Engineer: How does a nanobody grip a site where a helix, carrying both greasy and charged side chains, lies beside a strand offering backbone hydrogen bonds? The target is a UspA domain-containing protein from Cnidaria.

Target: MASKGNLNLLCVDGSSHSDRAFEWYSSHYHREGDRIGICTIHEIPYVPMGLYEDGLMLSEAAYPQLLNDSVNKSKEICETFKQRCLDIAKVNPEIYCITAEDSVGNTICKVAKDNNASTIIIGQRGLGAIRRTLLGSVSDYVVHHSHIPTIVVPATQ

Starting nanobody: QVQLVESGGGLVQAGDSLRLSCAASGRTSSTRAMGWFRQALGKEREFVAVIRWSDGSTYYTDSVKGRFTISRDNAKNTVYLQMNSLKPEDTAVYYCARTDWIFNGLQQLPNVYDYWGQGTQVTVSS

Computed backbone of the complex, before any changes:
């Protein structure tokens, strides 16, 4: 049990930032024997007036098609990165496609802690030519709250 | 390649019990949850119960709480639904379903589940 390799948790959302984070990880950080975790955080879609945004109210299918579409989108992201892990890194990843309870950042931290991740890899978000910060809100939260070594992969210039 | 086969359905009287089984074959290592849905004549398929593979936690639709129990046999890759105190409104085709995904709070959505059995008929006469 304790002889399993390090778990490297890649947090992906289908954006170009996630693509770059995966490419960097597979090319520069991944080592023989490492395990890959693909972490995609599903967010319950916003429901305009007339409905509660409590997860319990959403699970009662007040808007079933919107929920179905959001679920399918998250599955597609996970399946895309699973296939990339198989094709490029030659590793069958562990999949963590999980609905957020509070926030995306907090959910990532819980997944990493509960599964004893050795490292979190996450793409930088919100970086544009006019922005002064290197971190998006999710990566900023994870760096400050996970207490696990975290690699933030910047945008390629 | 993944196959789910239900068994244990039949015709019973109100108040009786039945135990449904769902045997899974093929690729099973990615399983996150398995559960049961049912479809009565002229109605849409509805969620009944699910068991999470990681920790064995269960969730039930309100109309079956206290009467139905979902369980699994890890050694046999089999999921069971013990149905006690059956009522005529429980009459339906019961489908086993499997998902490789965790969508907390969304277990009632059929599109969460990627694999489905052929169904087994349960008929409860009054």
């Amino acid at each position: 049990m304790a002889s399993k390799g390090n778990l490297n948790l890649l947090c992906v959302d289908g954006s170009s930032h996630s693509d770059r984070a995966f490419e960097w990880y597979s090319s520069h950080y991944h080592r023989e024997g490492d395990r890959i975790g693909i972490c995609t955080i599903h967010e319950i879609p916003y429901v305009p007036m007339g409905l509660y945004e409590d997860g319990l109210m959403l699970s009662e299918a007040a808007y079933p098609q919107l929920l179905n579409d959001s679920v399918n989108k998250s599955k597609e992201i996970c399946e895309t990165f699973k296939q990339r892990c198989l094709d490029i890194a030659k590793v069958n990843p562990e999949i963590y496609c999980i609905t957020a309870e509070d926030s995306v950042g907090n959910t990532i931290c819980k997944v990493a802690k509960d599964n004893n991740a050795s490292t979190i890899i996450i793409g930088q978000r919100g970086l544009g030519a006019i922005r002064r910060t290197l971190l998006g809100s999710v990566s900023d939260y994870v760096v400050h709250h996970s207490h696990i070594p975290t690699i933030v992969v910047p945008a390629t210039q | 390649q993944v196959q789910l086969v239900e068994s244990g359905g039949g015709l019973v009287q109100a108040g009786d019990s039945l135990r449904l089984s769902c045997a899974a074959s093929g690729r099973t290592s990615s399983t996150r949850a398995m559960g049961w849905f049912r479809q009565a004549l002229g109605k849409e398929r509805e969620f009944v119960a699910v068991i999470r593979w990681s920790d064995g936690s269960t969730y039930y639709t309100d109309s079956v709480k206290g009467r139905f129990t979902i369980s699994r046999d890890n050694a046999k890759n089999t999921v069971y639904l013990q149905m006690n105190s059956l009522k005529p409104e429980d009459t339906a085709v019961y489908y086993c379903a499997r998902t490789d995904w965790i969508f907390n709070g969304l277990q009632q959505l059929p599109n969460v589940y990627d694999y489905w059995g052929q169904g087994t008929q349960v008929t409860v006469s009054s």

Analyst: It has to suit both surfaces, here mostly with CDR3. In the starting model, binder W101 and F103 lie against the target's helix and strand, I102 pairs with the backbone of target C97, and D114 forms a salt bridge with target K75. Numbering is sequential along each chain. All structures and binding changes here are computed predictions, not measurements.

Engineer: What does R to L at position 32, in CDR1, do?

Analyst: Predicted binding holds level, so the start remains our reference. Leucine gives up arginine's hydrogen bond to the backbone of target I95 and finds no steady contact, suggesting that bond is dispensable.

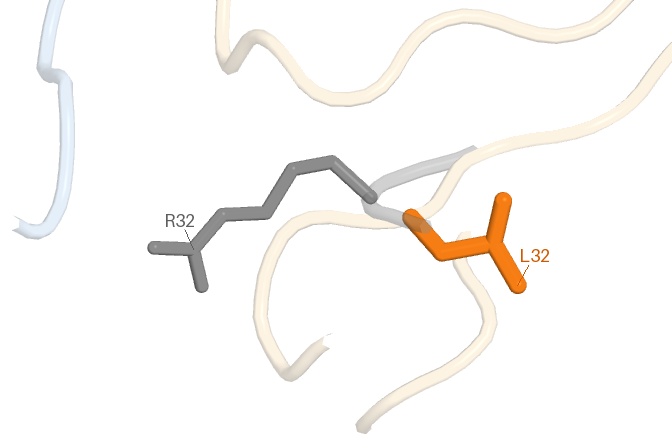
R to L at position 32, with no target residue near enough to draw; close-ups show old side chains gray, new ones orange and target residues blue. The close-ups each come from a single predicted structure, whose polar contacts are dashed; the discussion ignores those that don't recur across predictions.

Engineer: And F to Y at position 103 with Y to Q at position 113?

Analyst: The pair is expected to hurt badly and is dropped. Binder F103 nestles among target H42, V71, S74, K75 and C97, while Y113 only grazes K75. Burying a hydroxyl could be costly, but the mutant has no reliable placement, and neither edit is isolated.

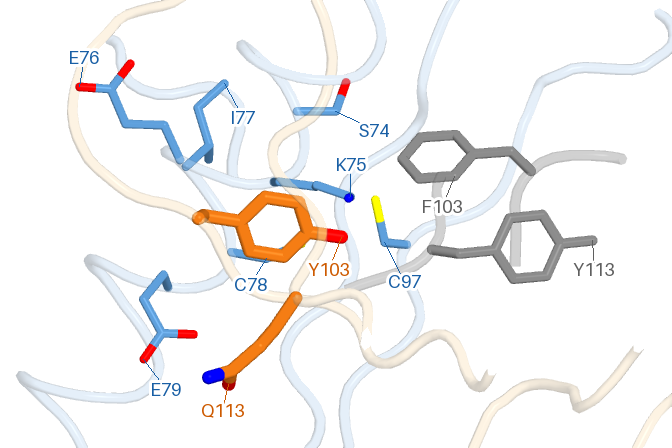
F to Y at position 103 and Y to Q at position 113, overlaid on the earlier pose near target S74, K75 and C97.

Engineer: What about W to Y at position 101?

Analyst: The modelled interaction gets stronger, making this mutant the reference. Tyrosine keeps tryptophan's packing against target K75, C78, I95 and C97 and adds a hydrogen bond to E79. Binder I102 also gains a backbone bond to target T99. A ring with a polar tip seems to suit this greasy patch bordered by an acid.

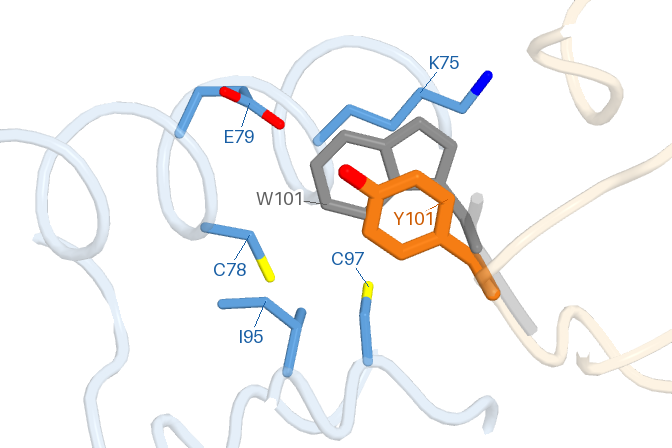
W to Y at position 101, beside target K75, C78, E79, I95 and C97.

Engineer: Take I to Y at position 102 with L to W at position 109.

Analyst: Predicted binding weakens sharply, so neither stays. Binder Y102 shifts its backbone pairing from target C97 and T99 to I95 and C97, and W109 spreads beyond L67 to I44, V71 and T99. Meanwhile binder Y101 loses target C78 and C97. The added bulk may displace the loop.

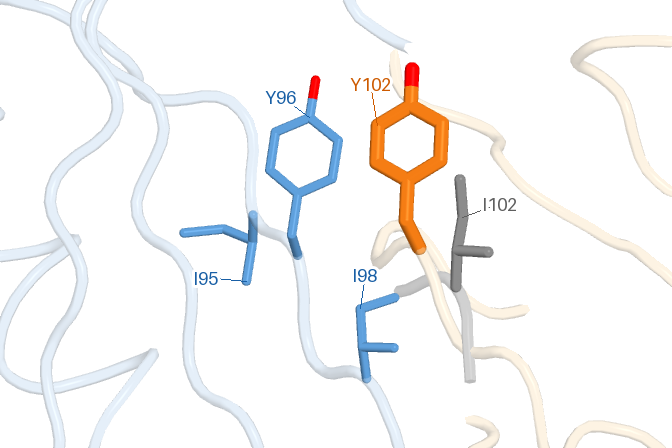
I to Y at position 102 near target I95, Y96 and I98, with the old binder overlaid on the new pose.

Engineer: How does F to V at position 103 fare?

Analyst: It is expected to hurt greatly. Where phenylalanine bridges helix and strand, valine merely brushes target H42, C97 and T99. It is hydrophobic but probably too short.

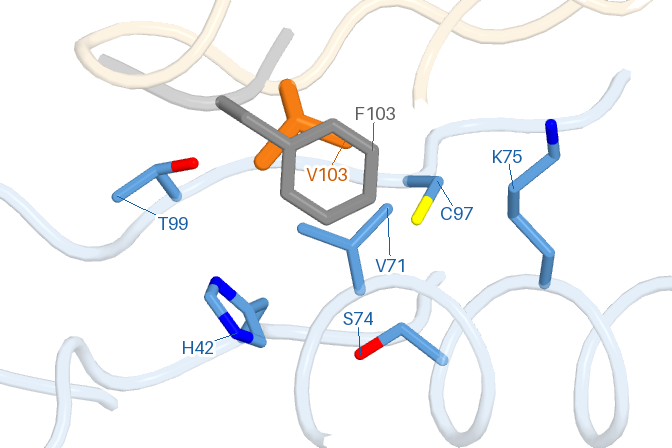
F to V at position 103, among target H42, V71, S74, K75, C97 and T99.

Engineer: And A to S at position 33 with F to W at position 103?

Analyst: Together they are expected to help, and both enter the reference. Binder position 33 has no steady target contact either way. W103 retains target V71, K75 and C97, though not H42 or S74. Binder I102 gains a backbone bond to target I95 and packing on Y96, and N104 meets I98, while Y101 releases K75 and C78. The larger ring may reseat the loop along the strand, but serine could contribute indirectly.

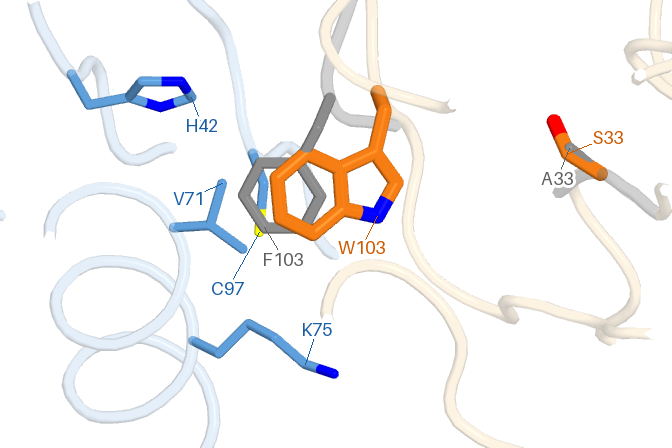
F to W at position 103 and A to S at position 33, with target H42, V71, K75 and C97 and the old binder overlaid.

Engineer: What happens with V to N at position 112?

Analyst: The modelled interaction gets much weaker. Binder V112 rests on target V71, and with asparagine no trustworthy pose emerges. A polar amide is plausibly a poor partner for that nonpolar spot.

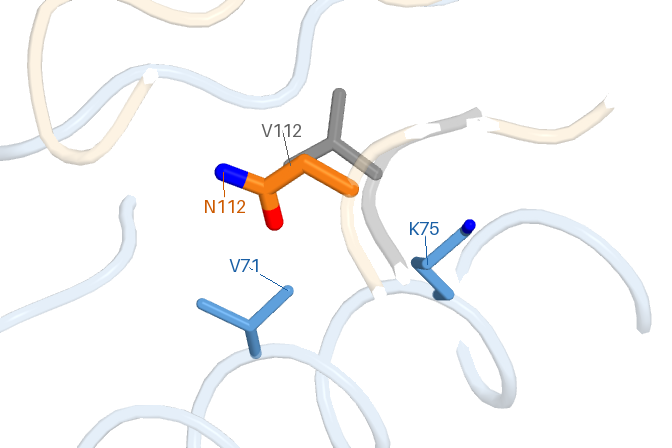
V to N at position 112, near target V71 and K75.

Engineer: L to H at position 109?

Analyst: Predicted binding falls steeply. Histidine still touches target L67, as leucine does, but binder N111 loses its packing on N68 and V71 and its bond to the N68 backbone. The more polar ring may unsettle this stretch of loop.

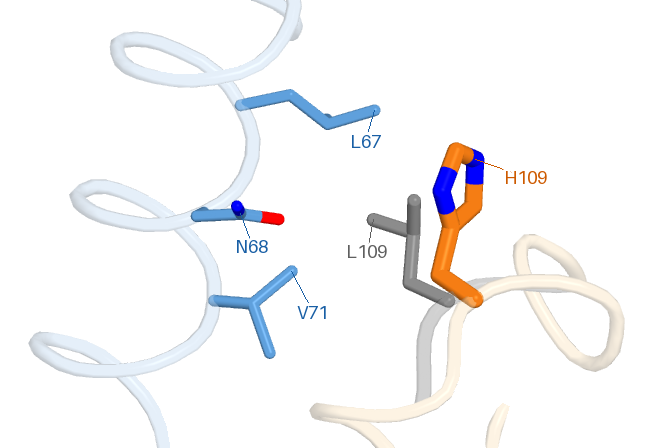
L to H at position 109, facing target L67, N68 and V71.

Engineer: Consider I to L at position 102 with L to I at position 106.

Analyst: That is expected to hurt severely. Binder L102 keeps its strand pairing and adds target I98. However, I106 holds only H42, losing L67 and V71, and binder V112 also leaves V71. Lost helix packing is a plausible cause, though the edits aren't separated.

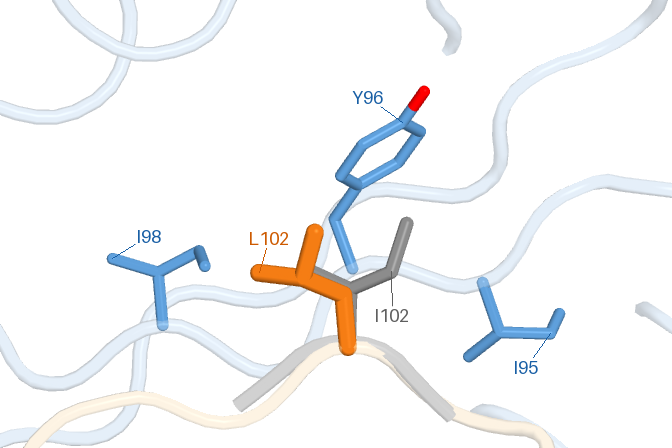
I to L at position 102, alongside target I95, Y96 and I98.

Engineer: What of W to N at position 103?

Analyst: A far weaker interaction is predicted. Asparagine hydrogen-bonds to target T99 but abandons V71, K75 and C97, and binder I102 and N104 lose strand contacts. That polar bond apparently cannot replace a broad ring.

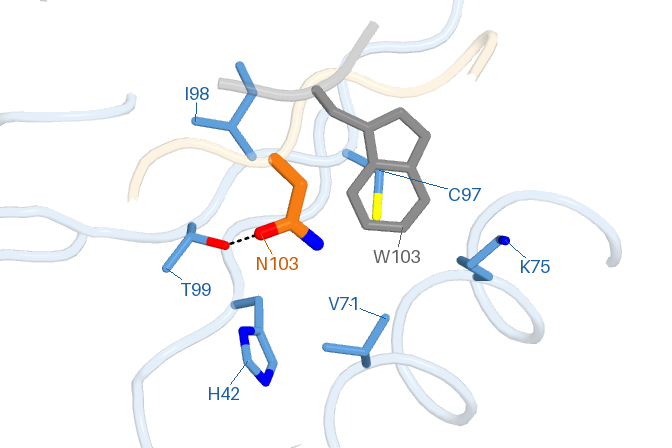
W to N at position 103, amid target V71, K75, C97 and T99.

Engineer: And R to Y at position 27 with N to R at position 111?

Analyst: Predicted binding barely moves, and the reference stands. Binder Y27 bonds to target N92, where arginine had no steady partner. R111 loses asparagine's hold on N68 but keeps V71, N72 and K75. Gains and losses may cancel.

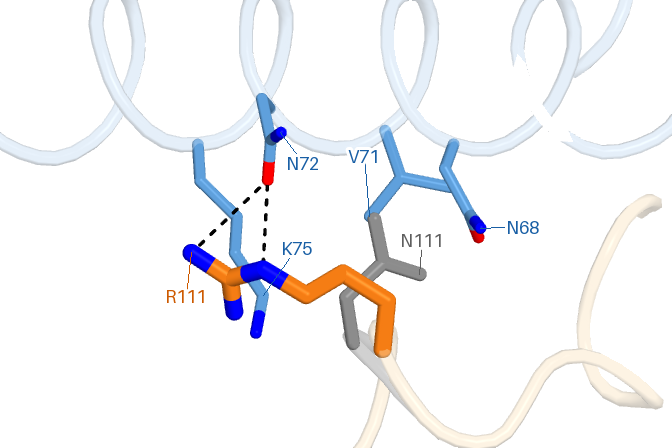
N to R at position 111, next to target N68, V71, N72 and K75.

Engineer: How about N to W at position 104?

Analyst: The modelled interaction gets weaker. Tryptophan keeps asparagine's packing on target I98, no longer packs on T99, and makes backbone bonds to C97 and T99. These contacts don't readily explain the decline.

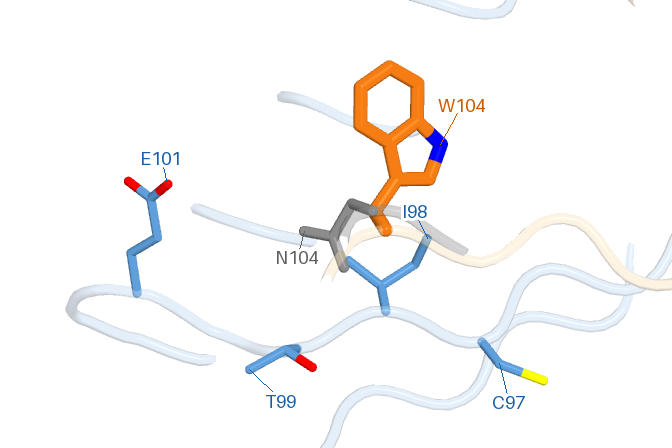
N to W at position 104, by target C97, I98, T99 and E101.

Engineer: W to I at position 103?

Analyst: It is expected to hurt a great deal. Isoleucine makes no steady contact where tryptophan covers target V71, K75 and C97, and binder I102 slips from I95 toward T99. As with valine, greasiness without a ring's reach seems insufficient.

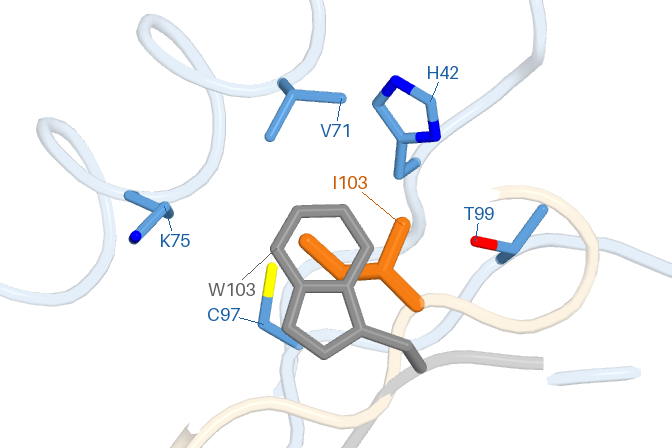
W to I at position 103 near target V71, K75 and C97, with the old binder overlaid.

Engineer: What about I to L at position 102 with V to T at position 112?

Analyst: Predicted binding weakens, so the reference is unchanged. Binder L102 keeps the same strand contacts and T112 still meets target V71, though binder N111 stops packing on N68. Threonine's polarity or leucine's different branching could be responsible; the contacts don't settle it.

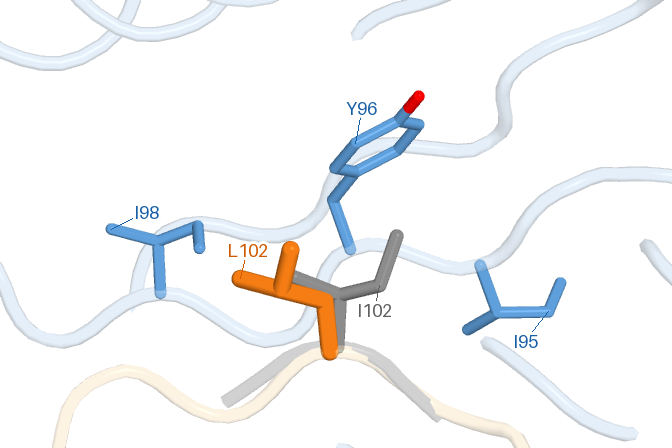
I to L at position 102, against target I95, Y96 and I98.

Engineer: And L to W at position 106?

Analyst: This edit is expected to hurt. Tryptophan keeps target L67 and reaches I44 but loses H42 and V71. Leucine's shape appears to fit that niche better.

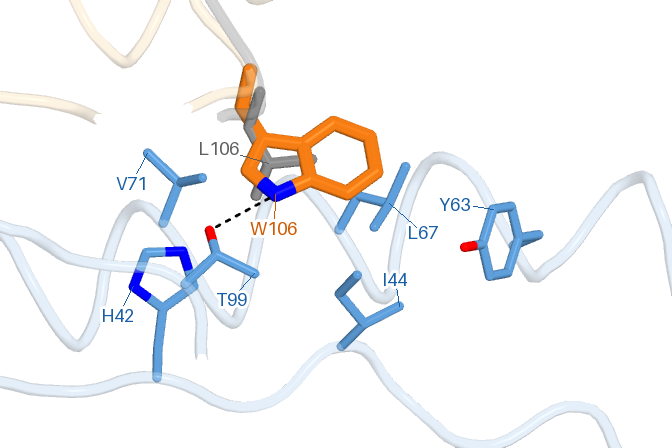
L to W at position 106, among target H42, I44, L67 and V71.

Engineer: Y to D at position 101 with I to A at position 102?

Analyst: The modelled interaction gets far weaker, with no dependable pose. The edits remove side chains that pack on target I95, Y96 and C97, and aspartate might repel E79. Either could matter.

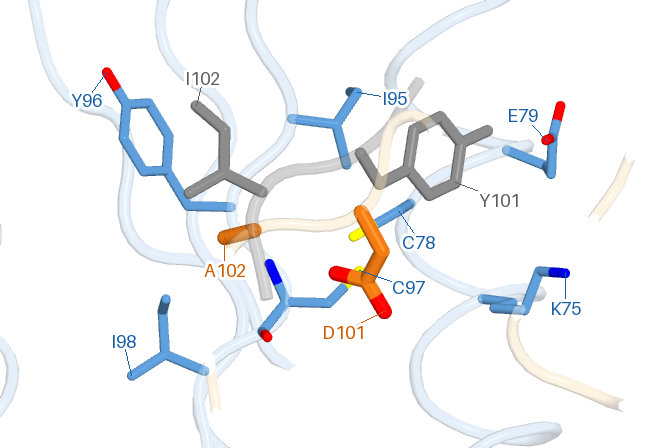
Y to D at position 101 and I to A at position 102, overlaid on the earlier pose near target E79, I95, Y96 and C97.

Engineer: Which design comes out best?

Analyst: The one carrying A to S at position 33, W to Y at position 101 and F to W at position 103. Its predicted binding is far stronger than the start's, with moderate confidence in the interface.

Final nanobody: QVQLVESGGGLVQAGDSLRLSCAASGRTSSTRSMGWFRQALGKEREFVAVIRWSDGSTYYTDSVKGRFTISRDNAKNTVYLQMNSLKPEDTAVYYCARTDYIWNGLQQLPNVYDYWGQGTQVTVSS

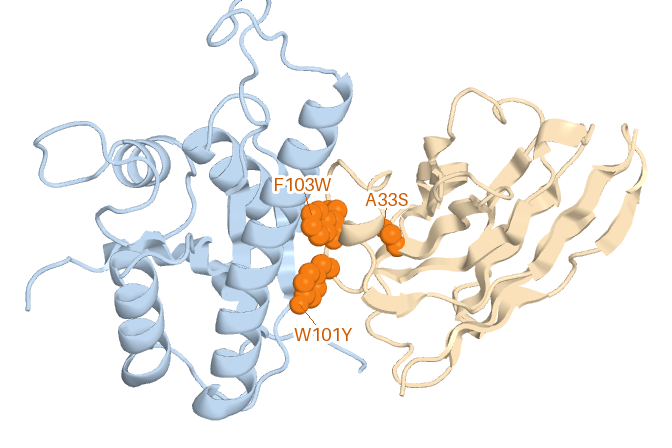
The whole final complex, with the target pale blue, the binder pale orange and changed side chains as orange spheres.

Engineer: So what does this target want from a binder?

Analyst: The predictions favor a CDR3 that pairs with the strand while covering the helix. Binder position 103 wants a large aromatic against target V71, K75 and C97, and position 101 a tyrosine reaching E79. Binder I102 and N104 follow the strand, while L106, L109 and V112 supply compact hydrophobic packing around target L67 and V71. Binder N111 hydrogen-bonds to the helix, though arginine seems tolerable in one combination, and D114 keeps its salt bridge to target K75, untested by any edit.

The predictions disfavor smaller, nonaromatic side chains at binder position 103, tryptophan at 104 or 106, and more polar replacements at 109 or 112. New contacts seem to count for little when the packing that joins helix and strand is lost.